Student: The target is a bacterial DUF3047 domain-containing protein: MPRTTLSIAATAFLAALSIGSAFGQASKVVGEKAMFDDLPSPQFSGGGKDKAFKPKDWLEIETKLKISLAPEPPSKTADKITVKWYIAVKNPDKAGTYFLLTKTIDHVNVPLEEDIYCSVYLSPASIKRLTGSDKGGKNAVDLVGYEVLVGGEKKFEETNKNKVGWWNTSSDKISRSEVVPLLSKAETPFSNMWWDRYAEVSADKP

The starting nanobody, numbered sequentially, is: QVQLQESGGGLVQAGGSLRLSCAASGNPKYLRKMGWYRQAPGKEREFVAAIRRDGDTHYADSVKGRFTISRDNAKNTVYLQMNSLKPEDTAVYYCASAFGAYWGQGTQVTVSS

The predicted pose of the binder on its target:
């Protein structure tokens, strides 16, 4: 027992002094099944209703995470976490089949020990390509999975349906596709909305 | 579509309190995310507070501990309780839904020294 306690304390000090190093640092991620729903396009005209505005729907897919590091660094943040998204959407050209859309997002300066959101989006134009309408895009989505990596190591995964890891299984019905892009929050008009409730997206492409 | 109507603004002395209300109607999917923003003369509109349908909240640093956002889902109404008001809180306060897809007309809050 004394040797294990001393090793933990020594690791804690080394991790705190070695900025950007994950040596001896334990991590834990708690997350939820992702939620997804339509989100109307923003109206930017100063809180007034200057003209009749009929918004189009974005699709927002989001989850809430809580991240712990032991020992906890003085900054009380995780320097980087990575979220890998896996979204199966209906293929409009072949009923019963799906496109697998993927996006990897690096987040920086992520607050520890508090709830923080991570999200991905489909634009109204992408929804229209998938469904023929720029509204109600949530109905095109079948499966939503994600993985969370800390220090390059997978620490959490979840899915709304099926067994976790379905995105790794070969299937005649699900094909990887770039038919439409998944967008990070930073790539949408929502980038600054509720800025302190969403994990900051890295400016660097992964 | 959504319609938002603010009320409860007015003139108050520094250190005082006001409670703003925002009555909302329309498509309930657009009422999941509600918030308050404010704009002082000559300044950009800034975020104040937000609330989700499940009651999860967040605040701008400048108002934490002084302002409380709440909602009554049965009445589709969002509230902003503003305590310990400062002259710097003087602004037009706007209710918004869905990250600013819909806005109210605003209500003036003036805090005198």
């Amino acid at each position: 027992m004394p040797r294990t306690t001393l090793s933990i304390a020594a690791t804690a000090f080394l991790a705190a002094l070695s900025i950007g190093s994950a040596f001896g640092q334990a991590s834990k991620v708690v997350g939820e099944k992702a939620m997804f729903d339509d989100l109307p396009s923003p109206q930017f005209s100063g809180g007034g209703k200057d003209k009749a505005f009929k918004p189009k729907d974005w699709l927002e897919i989001e989850t809430k995470l809580k991240i712990s590091l032991a020992p906890e660094p003085p900054s009380k943040t995780a320097d980087k976490i990575t979220v890998k998204w896996y979204i199966a959407v209906k293929n409009p050209d072949k009923a019963g089949t799906y496109f697998l859309l993927t996006k990897t997002i690096d987040h920086v300066n992520v607050p520890l020990e508090e709830d923080i959101y991570c999200s991905v989006y489909l634009s109204p134009a992408s929804i229209k390509r998938l469904t023929g309408s720029d509204k109600g895009g949530k109905n095109a989505v079948d499966l939503v999975g994600y993985e969370v990596l800390v220090g390059g190591e997978k620490k959490f995964e979840e899915t709304n349906k099926n067994k976790v890891g379905w995105w790794n299984t070969s299937s005649d019905k699900i094909s990887r596709s770039e038919v439409v892009p998944l967008l990070s929050k930073a790539e949408t008009p929502f980038s600054n909305m509720w800025w302190d409730r969403y994990a900051e997206v890295s400016a660097d492409k992964p | 579509q959504v319609q938002l109507q603010e009320s409860g603004g007015g003139l108050v002395q520094a250190g005082g309190s006001l409670r703003l209300s925002c009555a909302a109607s329309g498509n309930p999917k657009y009422l999941r995310k509600m918030g308050w923003y404010r704009q002082a003369p000559g300044k950009e509109r800034e975020f104040v507070a937000a609330i989700r349908r499940d009651g999860d909240t967040h605040y701008a640093d400048s108002v934490k501990g002084r302002f409380t956002i709440s909602r009554d889902n049965a009445k589709n109404t969002v509230y902003l309780q503003m305590n310990s008001l400062k002259p710097e809180d003087t602004a037009v306060y706007y209710c918004a839904s869905a990250f600013g897809a819909y806005w109210g007309q605003g209500t003036q809050v003036t805090v005198s020294s």

Tutor: All structures and binding effects here are predicted, not measured.

Student: Would the nanobody bind better or worse after mutating tyrosine 30 to lysine and alanine 101 to phenylalanine?

Tutor: Far worse, by prediction. Both original residues rest against target Pro40, and Tyr30 hydrogen-bonds to target Asp57. The variant has no reliable pose, so its contacts are unknown, but phenylalanine may be too bulky here.

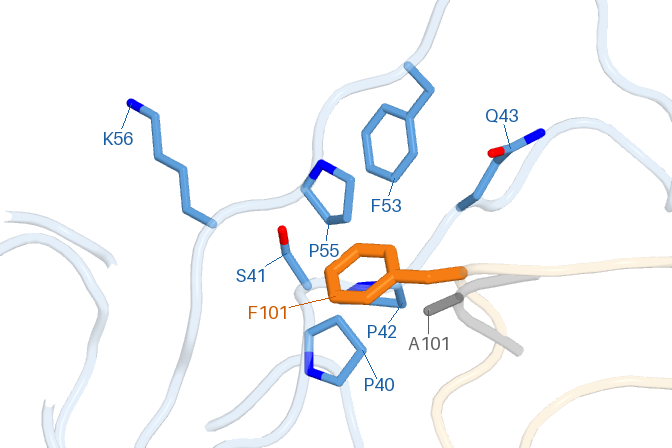
Alanine 101 to phenylalanine, overlaid on the parent pose near Pro40 and Pro55, with the old side chain gray, the new orange and target residues blue. The close-ups each come from a single predicted structure, whose polar contacts are dashed; some don't hold up in repeat predictions, and the text doesn't count them.

Student: Is the variant with isoleucine 51 to leucine and glycine 100 to aspartate a tighter or looser binder?

Tutor: Looser, as modelled, with no dependable pose. Ile51 only grazes target Trp194, while Gly100 makes a backbone hydrogen bond with target Gln43. That CDR3 loop may need glycine's flexibility.

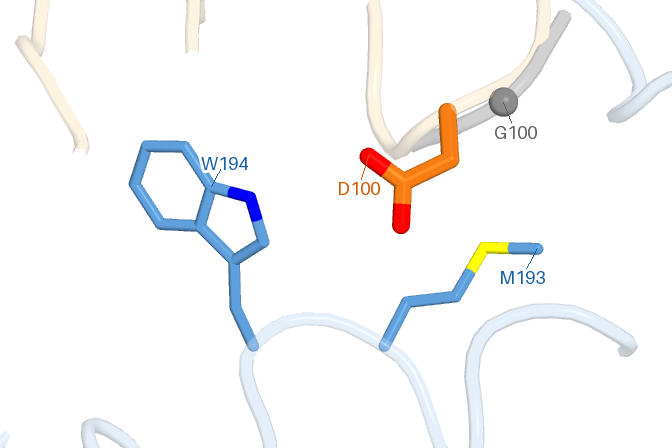
Glycine 100 to aspartate, with target Met193 and Trp194.

Student: Do isoleucine 51 to proline and tyrosine 102 to aspartate strengthen binding?

Tutor: No, predicted binding gets much weaker, and placement is uncertain. Ile51 and Tyr102 hardly touch the target, so contacts explain little. Proline might distort the nanobody's strand.

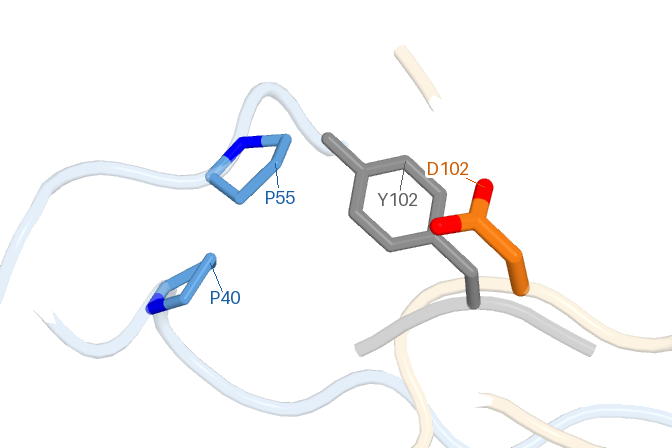
Tyrosine 102 to aspartate, with target Pro40 and Pro55.

Student: How do lysine 29 to isoleucine and phenylalanine 99 to methionine look?

Tutor: Poor; computed binding deteriorates, without a settled pose. Lys29 forms salt bridges with target Asp38 and Asp57. Phe99 nestles among target Leu39, Phe190, Met193, Trp194 and Tyr198, a hydrophobic patch that plausibly prefers a ring to flexible methionine.

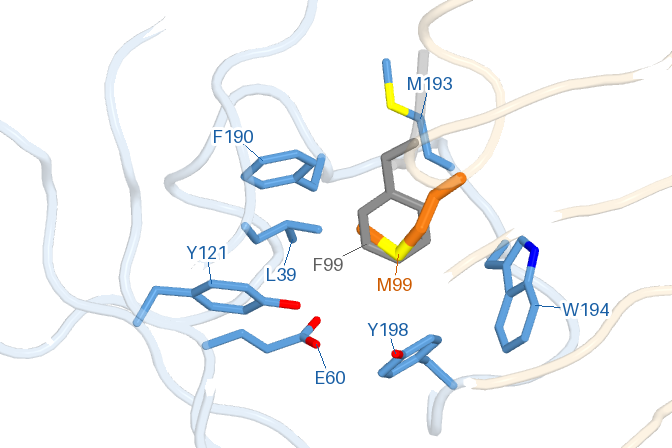
Phenylalanine 99 to methionine, with target Leu39, Phe190 and Trp194.

Student: Do arginine 32 to phenylalanine and alanine 98 to leucine reduce the nanobody's hold?

Tutor: Yes, the expected hold drops sharply, and no clear pose emerges. Phenylalanine cannot reproduce Arg32's salt bridge to target Asp37 or hydrogen bond to the Asp38 backbone. Leucine may also crowd target Pro40, where Ala98 sits.

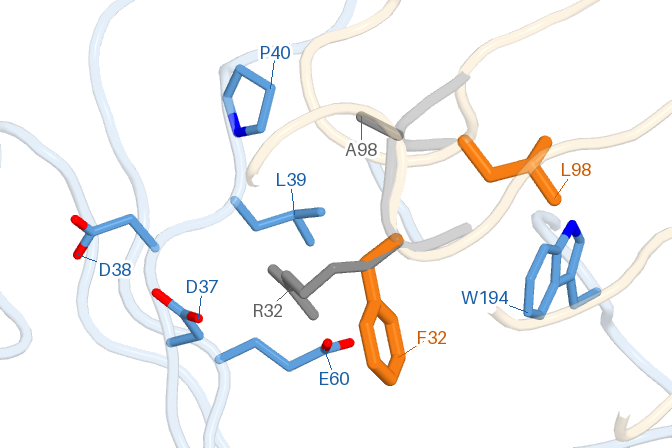
Arginine 32 to phenylalanine and alanine 98 to leucine, overlaid on the parent pose near target Asp37 and Pro40.

Student: Does mutating both lysine 29 and tyrosine 30 to aspartate make it less effective?

Tutor: Yes, far less effective in the prediction, with no trustworthy pose. The original CDR1 pair engages target Asp38 and Asp57, which would probably repel two new negative charges.

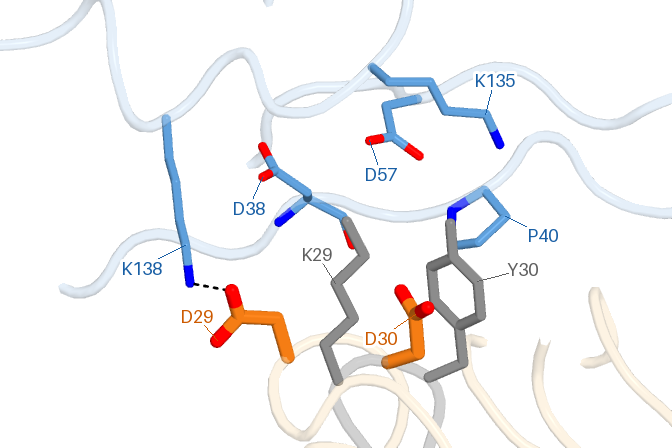
Lysine 29 and tyrosine 30 to aspartate, with target Asp38 and Asp57.

Student: Is binding better or worse after lysine 33 to asparagine and phenylalanine 99 to isoleucine?

Tutor: Much worse, it is predicted, and the pose is unresolved. Neutral asparagine cannot replace Lys33's salt bridges to target Glu60 and Glu62, and Phe99's ring leaves the hydrophobic patch. Either could be responsible.

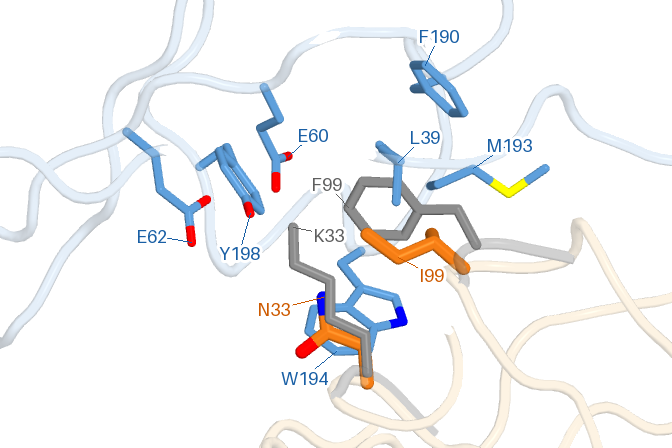
Lysine 33 to asparagine and phenylalanine 99 to isoleucine, overlaid on the parent pose near target Glu60, Glu62 and Trp194.

Student: Is the variant with lysine 29 to glycine and arginine 32 to proline tighter or looser?

Tutor: Far looser, as computed, with no convincing placement. It removes positive charges facing target Asp37, Asp38 and Asp57, and both replacements could reshape CDR1.

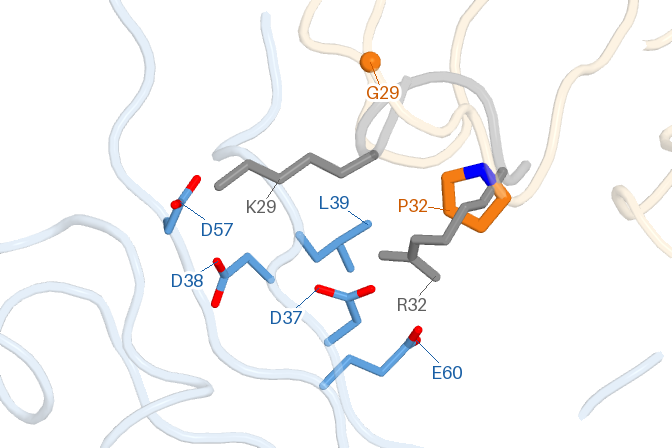
Lysine 29 to glycine and arginine 32 to proline, overlaid on the parent pose near target Asp37 and Asp38.

Student: Do lysine 29 to serine and arginine 53 to tryptophan strengthen binding?

Tutor: Yes, predicted binding strengthens greatly, and this becomes the parent sequence. Ser29 trades lysine's salt bridges for hydrogen bonds to target Asp37 and Lys138, so position 29 need not be positive. Arg53 has no lasting contact, whereas Trp53 lies against target Met35, a good nonpolar partner for its ring. Either or both may drive the gain.

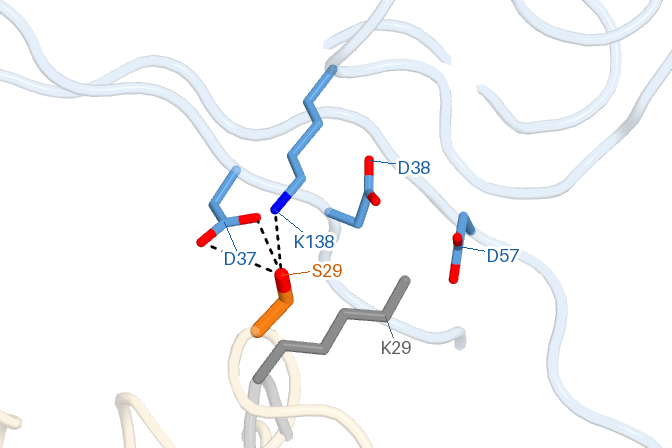
Lysine 29 to serine, with target Asp37, Asp38 and Lys138.

Student: How do tyrosine 30 to arginine and alanine 101 to phenylalanine look?

Tutor: Very poor; modelled binding deteriorates and the pose is uncertain. Again both mutations replace residues touching target Pro40. Phe101 recurs in a large loss, suggesting crowding, though position 30 changes each time too.

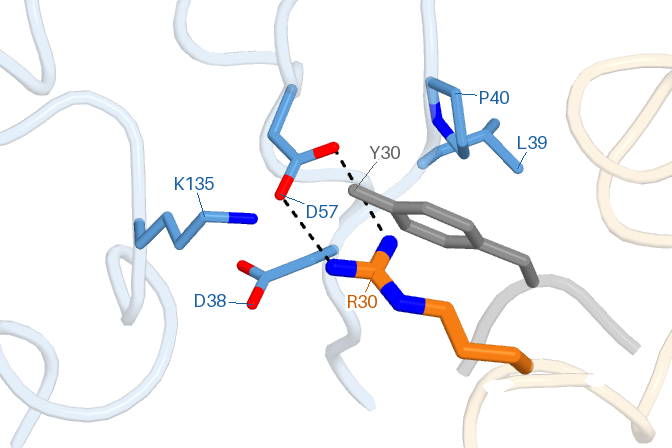
Tyrosine 30 to arginine, with target Pro40 and Asp57.

Student: Do alanine 50 to glycine and histidine 58 to alanine reduce the hold?

Tutor: No, the predicted hold is about the same, so the parent sequence stays. Gly50 nearly loses target Trp194, but Ala58 touches it, giving up histidine's contacts with target Asp196 and Arg197. Nanobody Asp56 gains a salt bridge to target Lys64. These shifts may cancel.

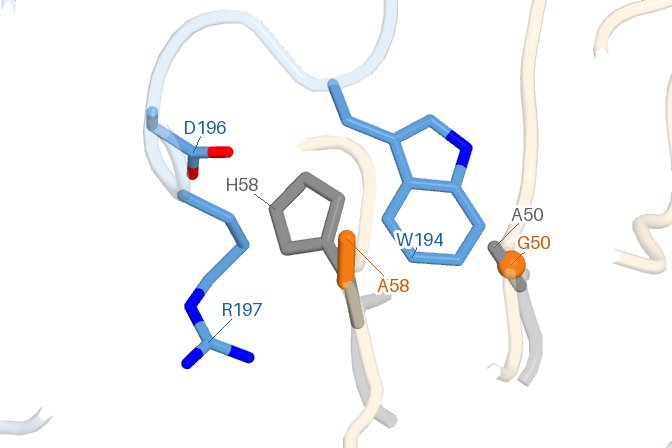
Alanine 50 to glycine and histidine 58 to alanine, with target Trp194, Asp196 and Arg197.

Student: Do tyrosine 30 to arginine and tryptophan 53 to leucine make it less effective?

Tutor: Yes, less effective, as modelled. Arg30 still touches target Pro40 and turns tyrosine's hydrogen bond with Asp57 into a salt bridge. But Leu53 loses target Met35, perhaps for lack of reach, and nanobody Ser29 loses both hydrogen bonds.

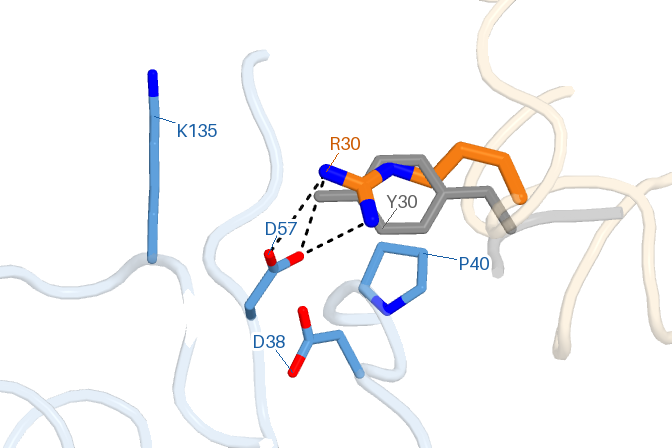
Tyrosine 30 to arginine, with target Asp38, Pro40 and Asp57.

Student: Would it bind better or worse after arginine 52 to lysine and tryptophan 53 to isoleucine?

Tutor: Far worse, by prediction, with no reliable pose. Arg52 pairs with target Glu62, hydrogen-bonds to Tyr117 and leans on Trp194. Lysine keeps the charge but lacks arginine's flat, multiply bonding tip, and isoleucine may miss target Met35.

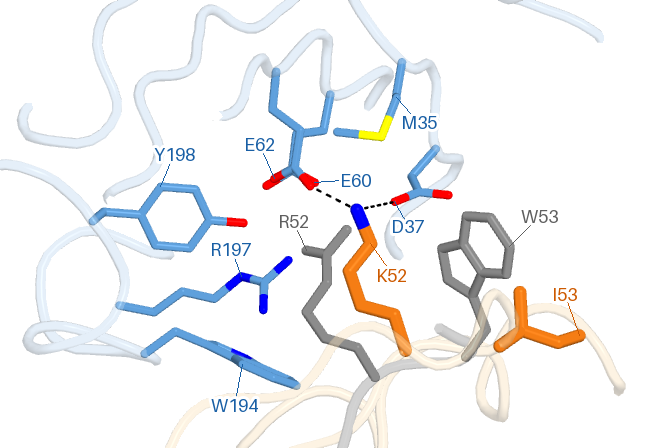
Arginine 52 to lysine and tryptophan 53 to isoleucine, overlaid on the parent pose near target Met35 and Glu62.

Student: Is the variant with lysine 33 to arginine and histidine 58 to lysine tighter or looser?

Tutor: Much tighter, as computed, making it the new parent sequence. Arg33 keeps lysine's bonds to target Glu60, Glu62 and Tyr198. Lys58 exchanges histidine's packing on target Asp196 and Arg197 for a salt bridge to Asp196 and contact with Trp194. Elsewhere, nanobody Arg32 gains a hydrogen bond to the target Asp38 backbone, while Arg52 and Gly100 lose theirs to target Tyr117 and Gln43. The added charge pairing may help, but neither mutation appears alone.

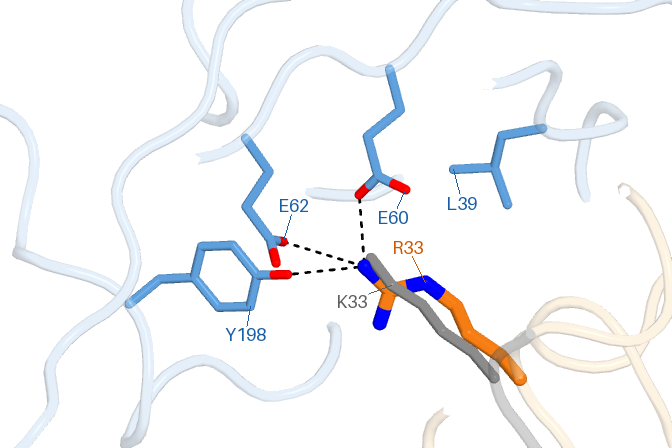
Lysine 33 to arginine, with target Glu60, Glu62 and Tyr198.

Student: Do serine 29 to aspartate and tyrosine 30 to serine strengthen binding?

Tutor: No, expected binding gets far weaker. Asp29 forms a salt bridge with target Lys138 but sits near Asp37 and Asp38, which likely repel it. Ser30 loses tyrosine's bond to target Asp57 and only brushes Pro40. Nanobody Arg32 also loses its bonds to target Asp38 and Glu60.

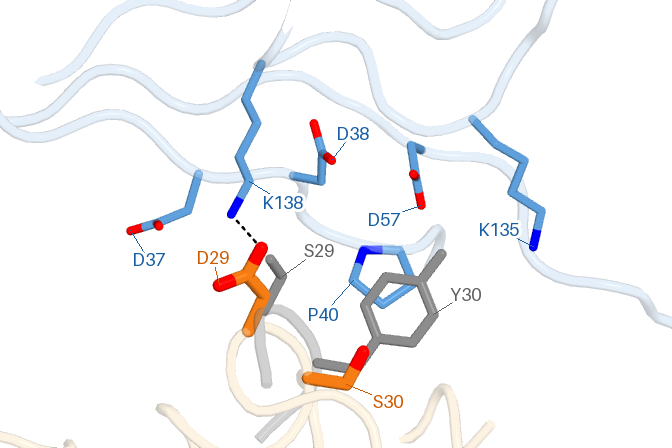
Serine 29 to aspartate and tyrosine 30 to serine, with target Asp37, Asp38, Pro40 and Lys138.

Student: How do arginine 52 to lysine and glycine 100 to aspartate look?

Tutor: Very poor; predicted binding deteriorates, without a dependable pose. Lysine may not match Arg52's contacts with target Glu62, Tyr117, Trp194 and Tyr198. Gly100 now scarcely touches target Gln43, so any cost there may involve loop shape.

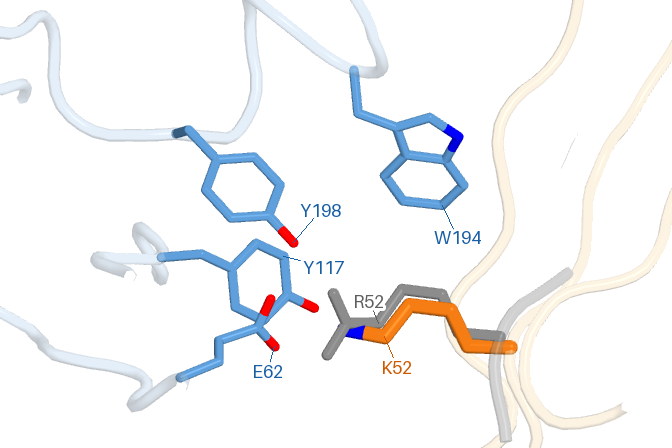
Arginine 52 to lysine, overlaid on the parent pose near target Glu62, Tyr117 and Trp194.

Student: Which design is best overall?

Tutor: The one carrying Ser29, Arg33, Trp53 and Lys58, predicted to bind far better than the start: QVQLQESGGGLVQAGGSLRLSCAASGNPSYLRRMGWYRQAPGKEREFVAAIRWDGDTKYADSVKGRFTISRDNAKNTVYLQMNSLKPEDTAVYYCASAFGAYWGQGTQVTVSS

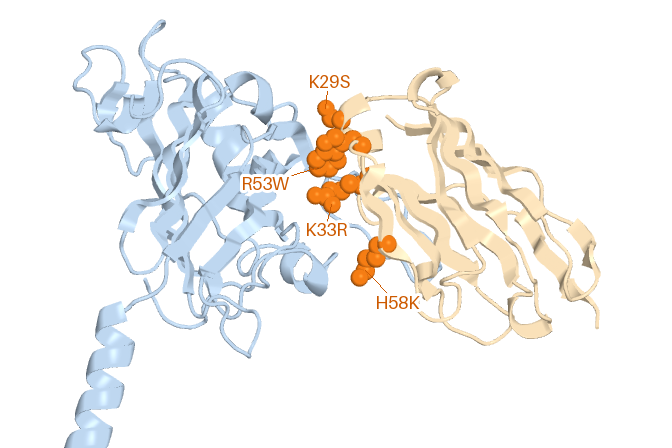
The final complex, with the target pale blue, the nanobody pale orange and mutated side chains as orange spheres.

Student: What does this target want from a binder?

Tutor: The predictions favor positive side chains facing its acidic residues: Arg32 at target Asp37, Arg33 and Arg52 at Glu60 and Glu62, and Lys58 at Asp196. They favor aromatics on its nonpolar surfaces: Phe99 in the patch around target Trp194, Trp53 on Met35 and Tyr30 on Pro40. Small, polar serine suits nanobody position 29.

They disfavor negative charge at nanobody positions 29 and 30, bulk at 98 and 101, prolines at 32 and 51, and replacing Arg52 or Gly100. Since mutations always come in pairs, each preference remains an inference.